The target was a chorismate mutase from the Terrabacteria group, an enzyme that converts chorismate to prephenate. Its site comprised a loop, the helix leading out of it, and a helical stretch near the C-terminus.

Target sequence: MSLEPLRNEIDKVDKELVKLLERRFELVKEIGDYKKLHNLPVLDLAREQQVLQKKKEQLSNKDLWPHFEKLFQHIMNISKELEK

Starting minibinder, 93 residues: GKKETKKLKKVFEETYEAAKKVDDKSAASKLAIGEQVDKAIRLAQKVLSKKDAERALDKAMAAYDGNIDLPFRARVLLALKQMIKVIEEVLAQ

Backbone model:
Amino acid sequence: MSLEPLRNEIDKVDKELVKLLERRFELVKEIGDYKKLHNLPVLDLAREQQVLQKKKEQLSNKDLWPHFEKLFQHIMNISKELEK
Amino acid sequence: GKKETKKLKKVFEETYEAAKKVDDKSAASKLAIGEQVDKAIRLAQKVLSKKDAERALDKAMAAYDGNIDLPFRARVLLALKQMIKVIEEVLAQ
């Protein structure tokens, strides 16, 4: 088996991943607008731990969790920048 | 006022001591301290001026987010240190 079919499948997955991340960041901007209107802080540590806990529960392959956790921490950091 | 800001400092110092006891291996422990810190932050927003609260939260967030490779407990302690530092600066004015 050559690499080209696998690379094509990754390209398809990446295309969907871009769409999902764009949608997530659009929602985050709306959340930021809400927080500004209601004078709520951007930093929300309990929410962050809840998000991470839910992602850990949703992940089938637990070996991936250290990598997935780090990825989602970066996504949440970007989200906090967009909420400002 | 100054009385409320001193009370705020005490809340953050108590939260700092609680954060030292966090178990990085326990989701429940991390959630509990997260809730305590979030409550302290809401009090800070109530007690401090908008400018001072924003400055404190920006520094705390930078300390927390900028140390992603450290355990959660360490990141929370760094963030709380920044909050306390700003509160002390306000009290010194």

Every structure and binding effect described here was inferred by computation, and none was observed experimentally.

The binder's helix 2 lay against the target's Leu43 to Gln50, while helix 3 and the following loop reached the target's Lys70 to Lys80. Each round was compared with the parent sequence, meaning the best design up to that point.

With Y64L in place, the binder was predicted to outperform the starting design. In helix 3, Tyr64 had packed against the target's Leu45 and hydrogen-bonded to Glu48, whereas leucine only grazed Leu43 and Leu45. The binder's Phe72 now reached target Leu45 and its Arg75 reached target Gln73, so the smaller side chain may have let its neighbors settle closer. Y64L joined the parent sequence.

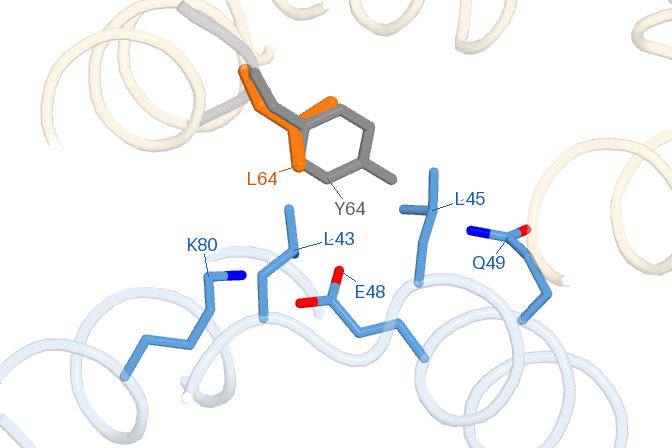
Y64L beside target Leu43, Leu45 and Glu48, with the old side chain gray, the new one orange and target residues blue. Dashes in these pictures mark polar contacts in a single prediction; the text counts only contacts that most of the models share.

Applied together, D38L and D69E strongly disfavored binding in the model, and no reliable complex emerged. The binder's Asp38, in helix 2, had hydrogen-bonded to the backbone of target Leu45 and Ala46, which a leucine side chain cannot do. Its loop residue Asp69 had formed a salt bridge with target Lys70. Either substitution could have been responsible.

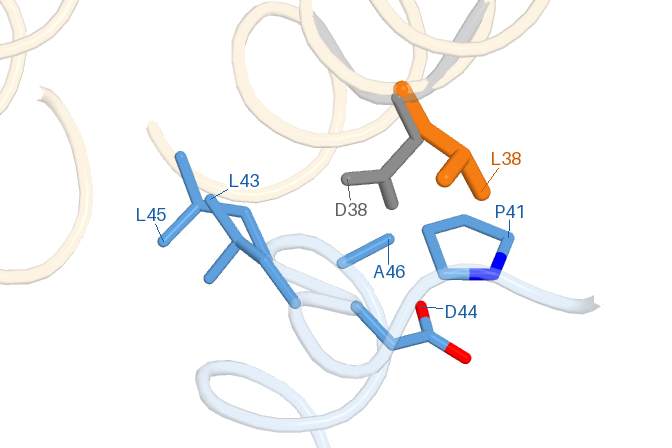
D38L laid onto the earlier pose, near target Asp44, Leu45 and Ala46.

The computed outcome of L31Q with L57W was a large loss of binding. The binder's Leu31 (helix 2) had rested on target Ala46 and Gln50, and its Leu57 (helix 3) on target Pro41 and Leu43. Added polarity or added bulk could have spoiled these patches, but the variant's placement was too uncertain to say.

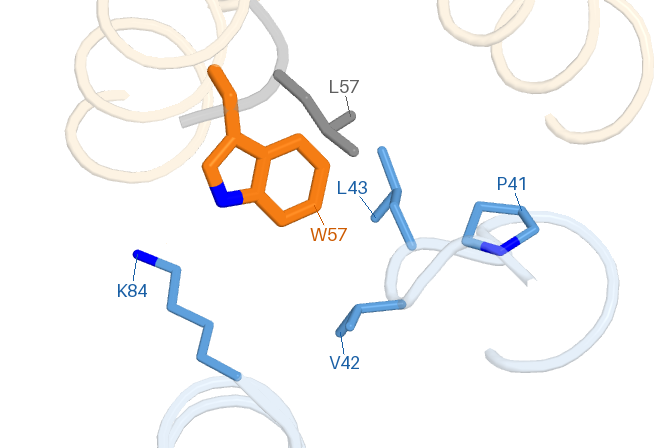
L57W near target Pro41, Val42 and Leu43.

There was reason to expect that K30Q with D65Y made binding weaker. The binder's Lys30, in helix 2, had leaned on target Gln49. Its Asp65, in helix 3, had made a backbone hydrogen bond with target Asn77 and a salt bridge with Lys80. Both charges were removed, and no dependable pose showed which mattered.

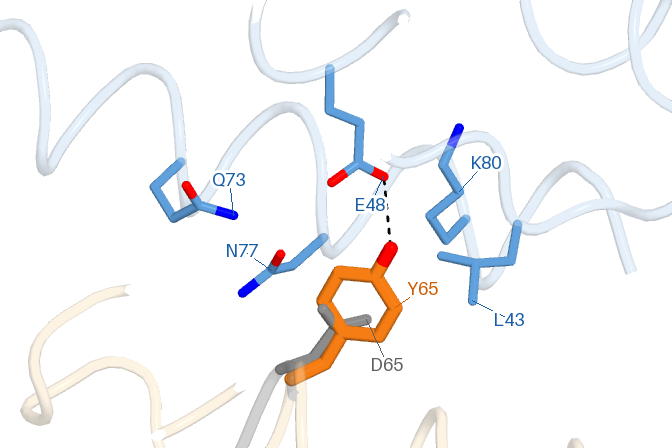
D65Y near target Asn77 and Lys80.

According to the prediction, Q45N made the binder no better or worse at holding the target. Shortening this helix 2 amide left it only brushing target Pro41, on which glutamine had packed, suggesting a peripheral contact. The parent sequence kept Gln45.

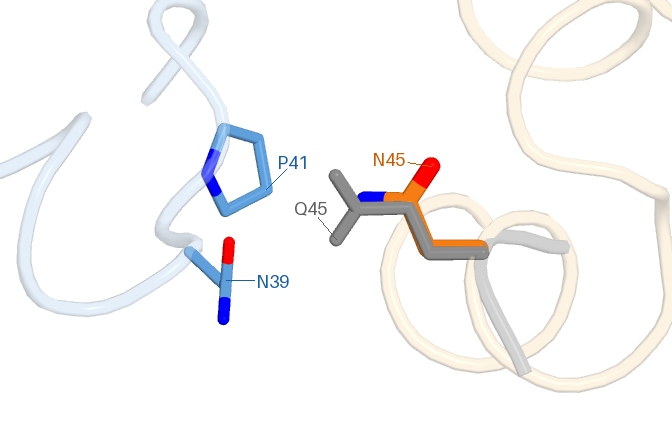
Q45N beside target Asn39 and Pro41.

The next round tried D38T, and modelled binding held steady. Threonine preserved the hydrogen bonds to the backbone of target Leu45 and Ala46, and replaced the like-charge approach to target Asp44 with a hydrogen bond. Losses elsewhere, including binder Leu57 against target Leu43, may have offset that relief. A short polar group seemed sufficient here, though Asp38 stayed.

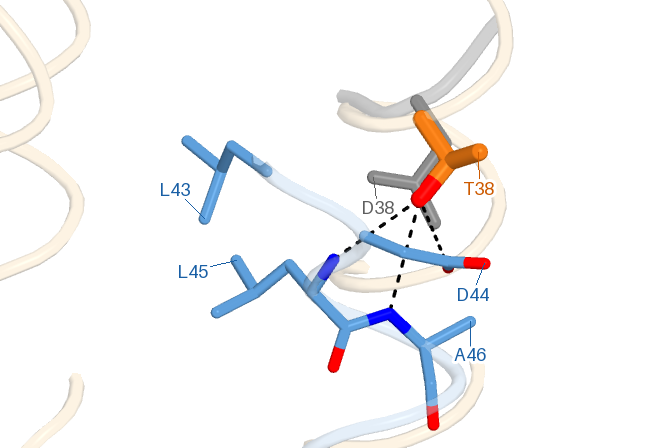
D38T beside target Asp44, Leu45 and Ala46.

With D38E and R75N in place, the binder was predicted to fall far short of the parent sequence, and its position became uncertain. Glutamate may have been too long for the backbone hydrogen bonds that aspartate and threonine made. Equally, asparagine in helix 4 may have been too short to reach target Gln73 as Arg75 had.

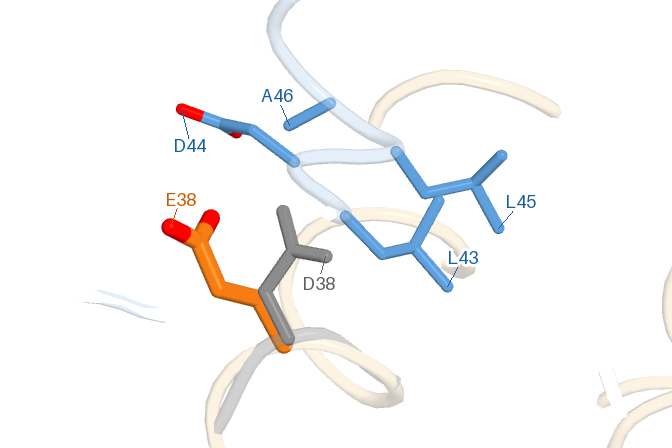
D38E laid onto the earlier pose, near target Asp44, Leu45 and Ala46.

Applied alone, D65Y disfavored binding in the model. Tyrosine packed against target Leu43, Glu48, Asn77 and Lys80 and hydrogen-bonded to Glu48, but gave up the Lys80 salt bridge and the backbone bond to Asn77. The binder's Asp69 also lost its pairing with target Lys70. Broader packing apparently did not repay those polar interactions.

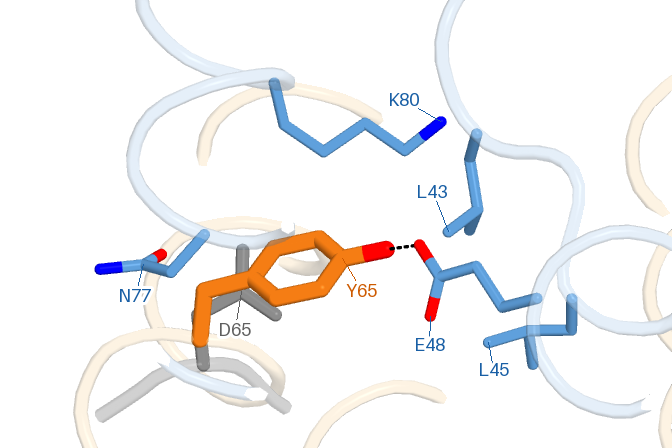
D65Y among target Leu43, Glu48, Asn77 and Lys80.

The predicted outcome of K30Q with G34I was a large loss of binding, with no trustworthy pose. The binder's Gly34, in helix 2, had sat just within reach of target Leu45 and Ala46, so a branched side chain plausibly crowded them. Altering Lys30's contact with target Gln49 could also have contributed.

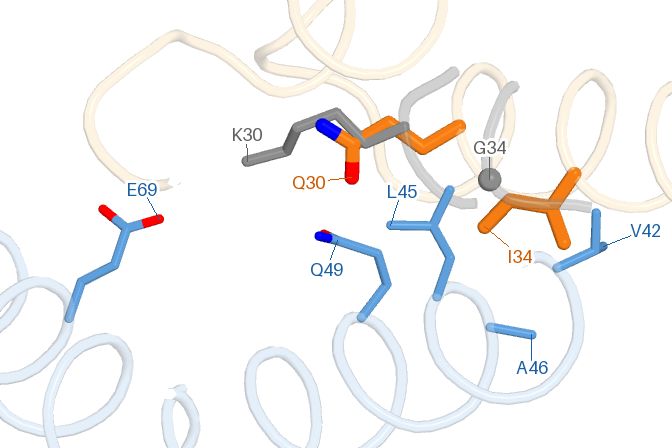
G34I and K30Q near target Leu45, Ala46 and Gln49.

There was reason to expect that D65P made binding much weaker. Proline could not pair with target Lys80, and probably distorted the helix 3 backbone that had bonded to target Asn77. No convincing complex was available to check this.

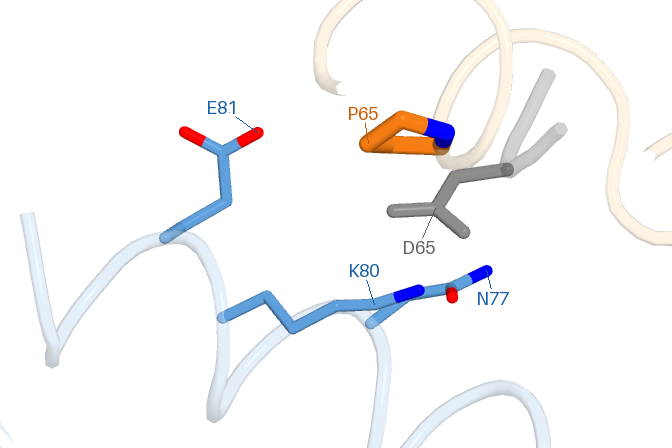
D65P near target Asn77, Lys80 and Glu81.

According to the prediction, F72Q made the binder worse at holding the target. From helix 4, Phe72 had covered target Leu45 and Gln49. The variant's pose was unresolved, but a polar amide was presumably a poor replacement for a ring against leucine.

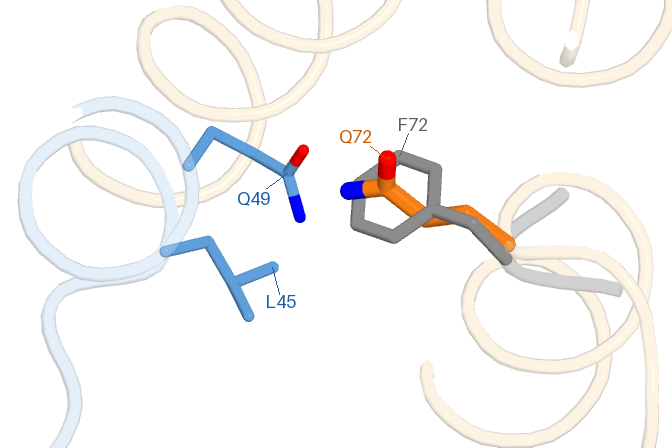
F72Q near target Leu45 and Gln49.

I68R was tried next, and modelled binding dropped. In the binder's loop, Ile68 had packed against target Gln73 and His74, and arginine exchanged that for a hydrogen bond to His74. The binder also lost its salt bridge to target Lys70 and its backbone bond to Asn77, suggesting that compact nonpolar packing had steadied this region.

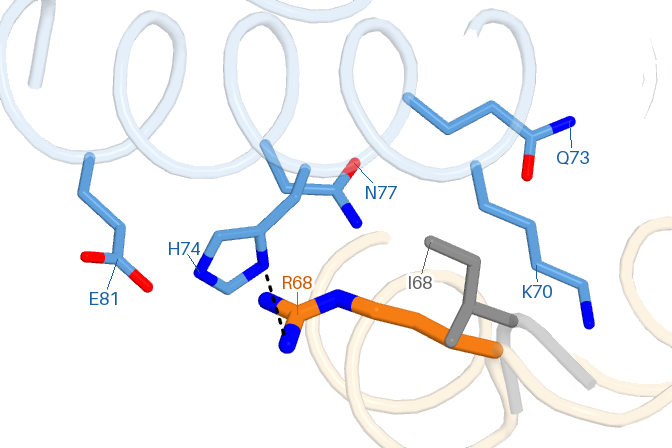
I68R near target Lys70, Gln73, His74 and Asn77.

With D65E and I68L in place, the binder was predicted to underperform the parent sequence. Leucine retained the packing on target Gln73 and His74. Glutamate kept the salt bridge with target Lys80, but lost the backbone bond to Asn77 and approached the like-charged Glu81. That made the longer acid a plausible cause, although neither substitution was tested alone.

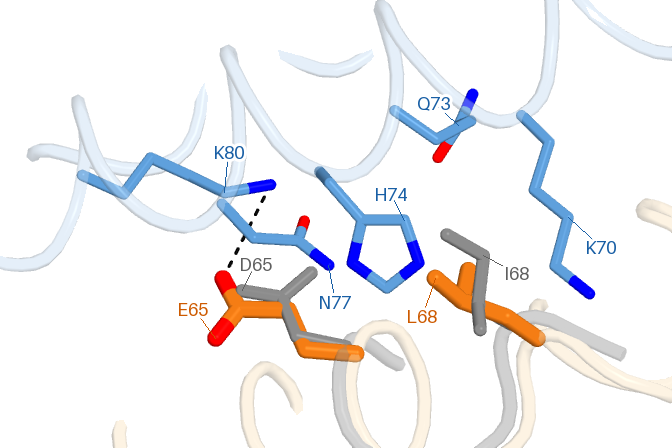
D65E and I68L near target Gln73, His74, Asn77 and Lys80.

Applied to the parent sequence, E35W strongly disfavored binding in the model and left no credible pose. The binder's Glu35, in helix 2, had only skimmed target Ala46, so lost contact hardly explained the result. The rigid indole may simply not have fitted.

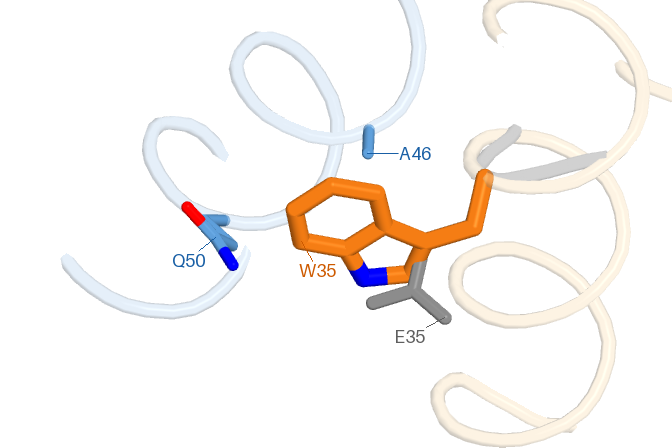
E35W laid onto the earlier pose, near target Ala46 and Gln50.

The computed outcome of K30Y with G34M was a large loss of binding, again without a defined pose. As with isoleucine, methionine may have filled space that binder Gly34 left for target Leu45 and Ala46. Both rounds also replaced the binder's Lys30, however, so the need for glycine remained an inference.

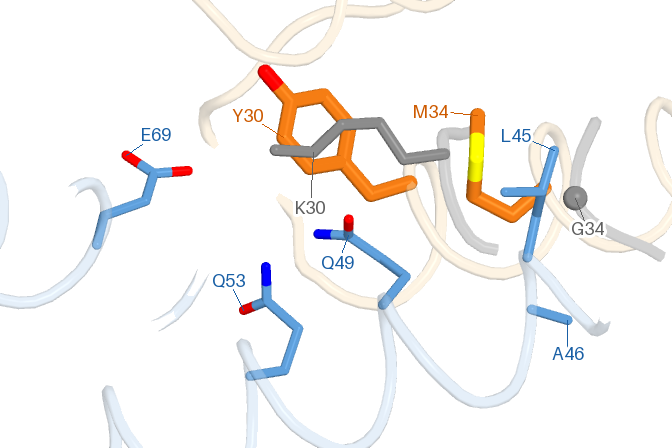
G34M and K30Y near target Leu45, Ala46 and Gln49.

There was reason to expect that K30R with E35K made binding stronger. Arginine kept lysine's charge and its packing on target Gln49 while adding a hydrogen bond to that residue. Lys35 skimmed target Ala46 just as glutamate had. The new bond offered one explanation, but the charge reversal might also have helped. Both substitutions were carried forward.

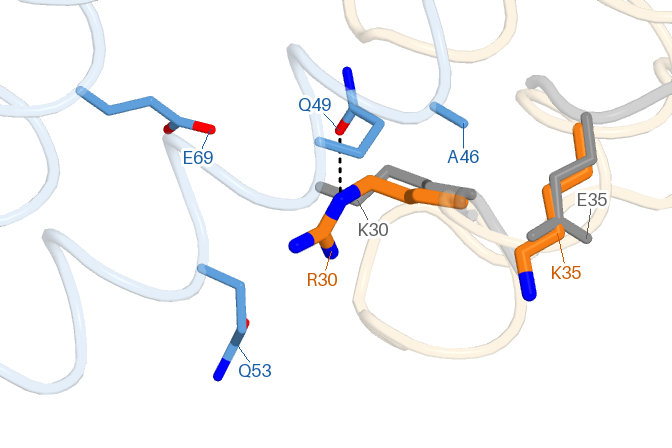
K30R and E35K near target Ala46, Gln49 and Gln53.

According to the prediction, A27Y made the binder much better at holding the target. In helix 2, Ala27 had contacted only target Gln53, whereas tyrosine spread across Gln49, Gln50 and Gln53. Its flat ring probably suited these amides and covered surface beyond alanine's reach. It was kept.

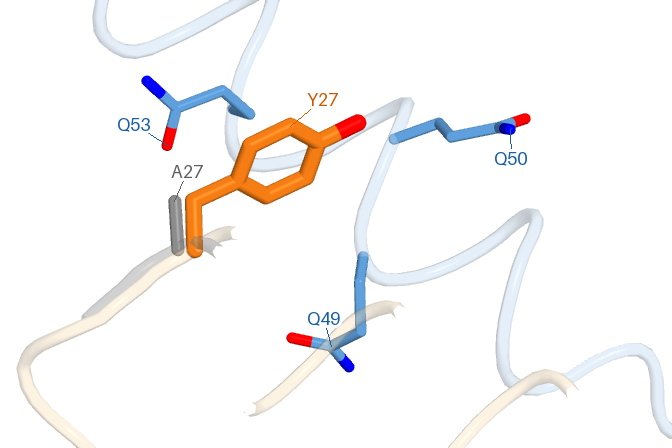
A27Y against target Gln49, Gln50 and Gln53.

The best design overall thus carried A27Y, K30R, E35K and Y64L. It had a confidently modelled interface and was predicted to bind far better than the starting minibinder.

Final sequence: GKKETKKLKKVFEETYEAAKKVDDKSYASRLAIGKQVDKAIRLAQKVLSKKDAERALDKAMAALDGNIDLPFRARVLLALKQMIKVIEEVLAQ

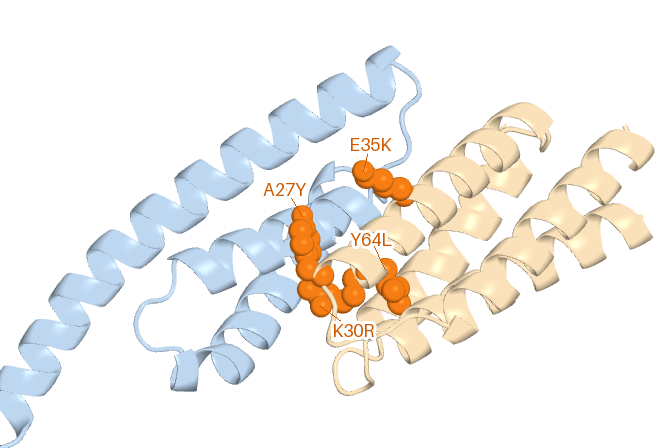
The final complex, with the target pale blue, the binder pale orange and the side chains changed from the start as orange spheres.

For this target, the predictions favored an aromatic ring at binder position 27 over the target's Gln49, Gln50 and Gln53, and arginine at 30, bonding to Gln49, together with lysine at 35. On the target's nonpolar patch from Pro41 to Ala46, they favored binder Leu64 over tyrosine and Phe72 over glutamine. The binder's Leu31, Val37, Ile41, Leu57 and Met61 completed that packing, though none was tested alone.

The preferred polar anchors were aspartate or threonine at binder position 38, for the target backbone at Leu45 and Ala46, and aspartate at 65, for target Asn77 and Lys80. Nearby, the best design kept binder Ile68 on target Gln73 and His74, Asp69 paired with Lys70, and Arg75 bonded to Gln73. The predictions argued against tryptophan at binder position 35, tyrosine or proline at 65, and arginine at 68. Less certainly, because these came only in pairs of substitutions, they also discouraged bulk at 34 and longer side chains at 38.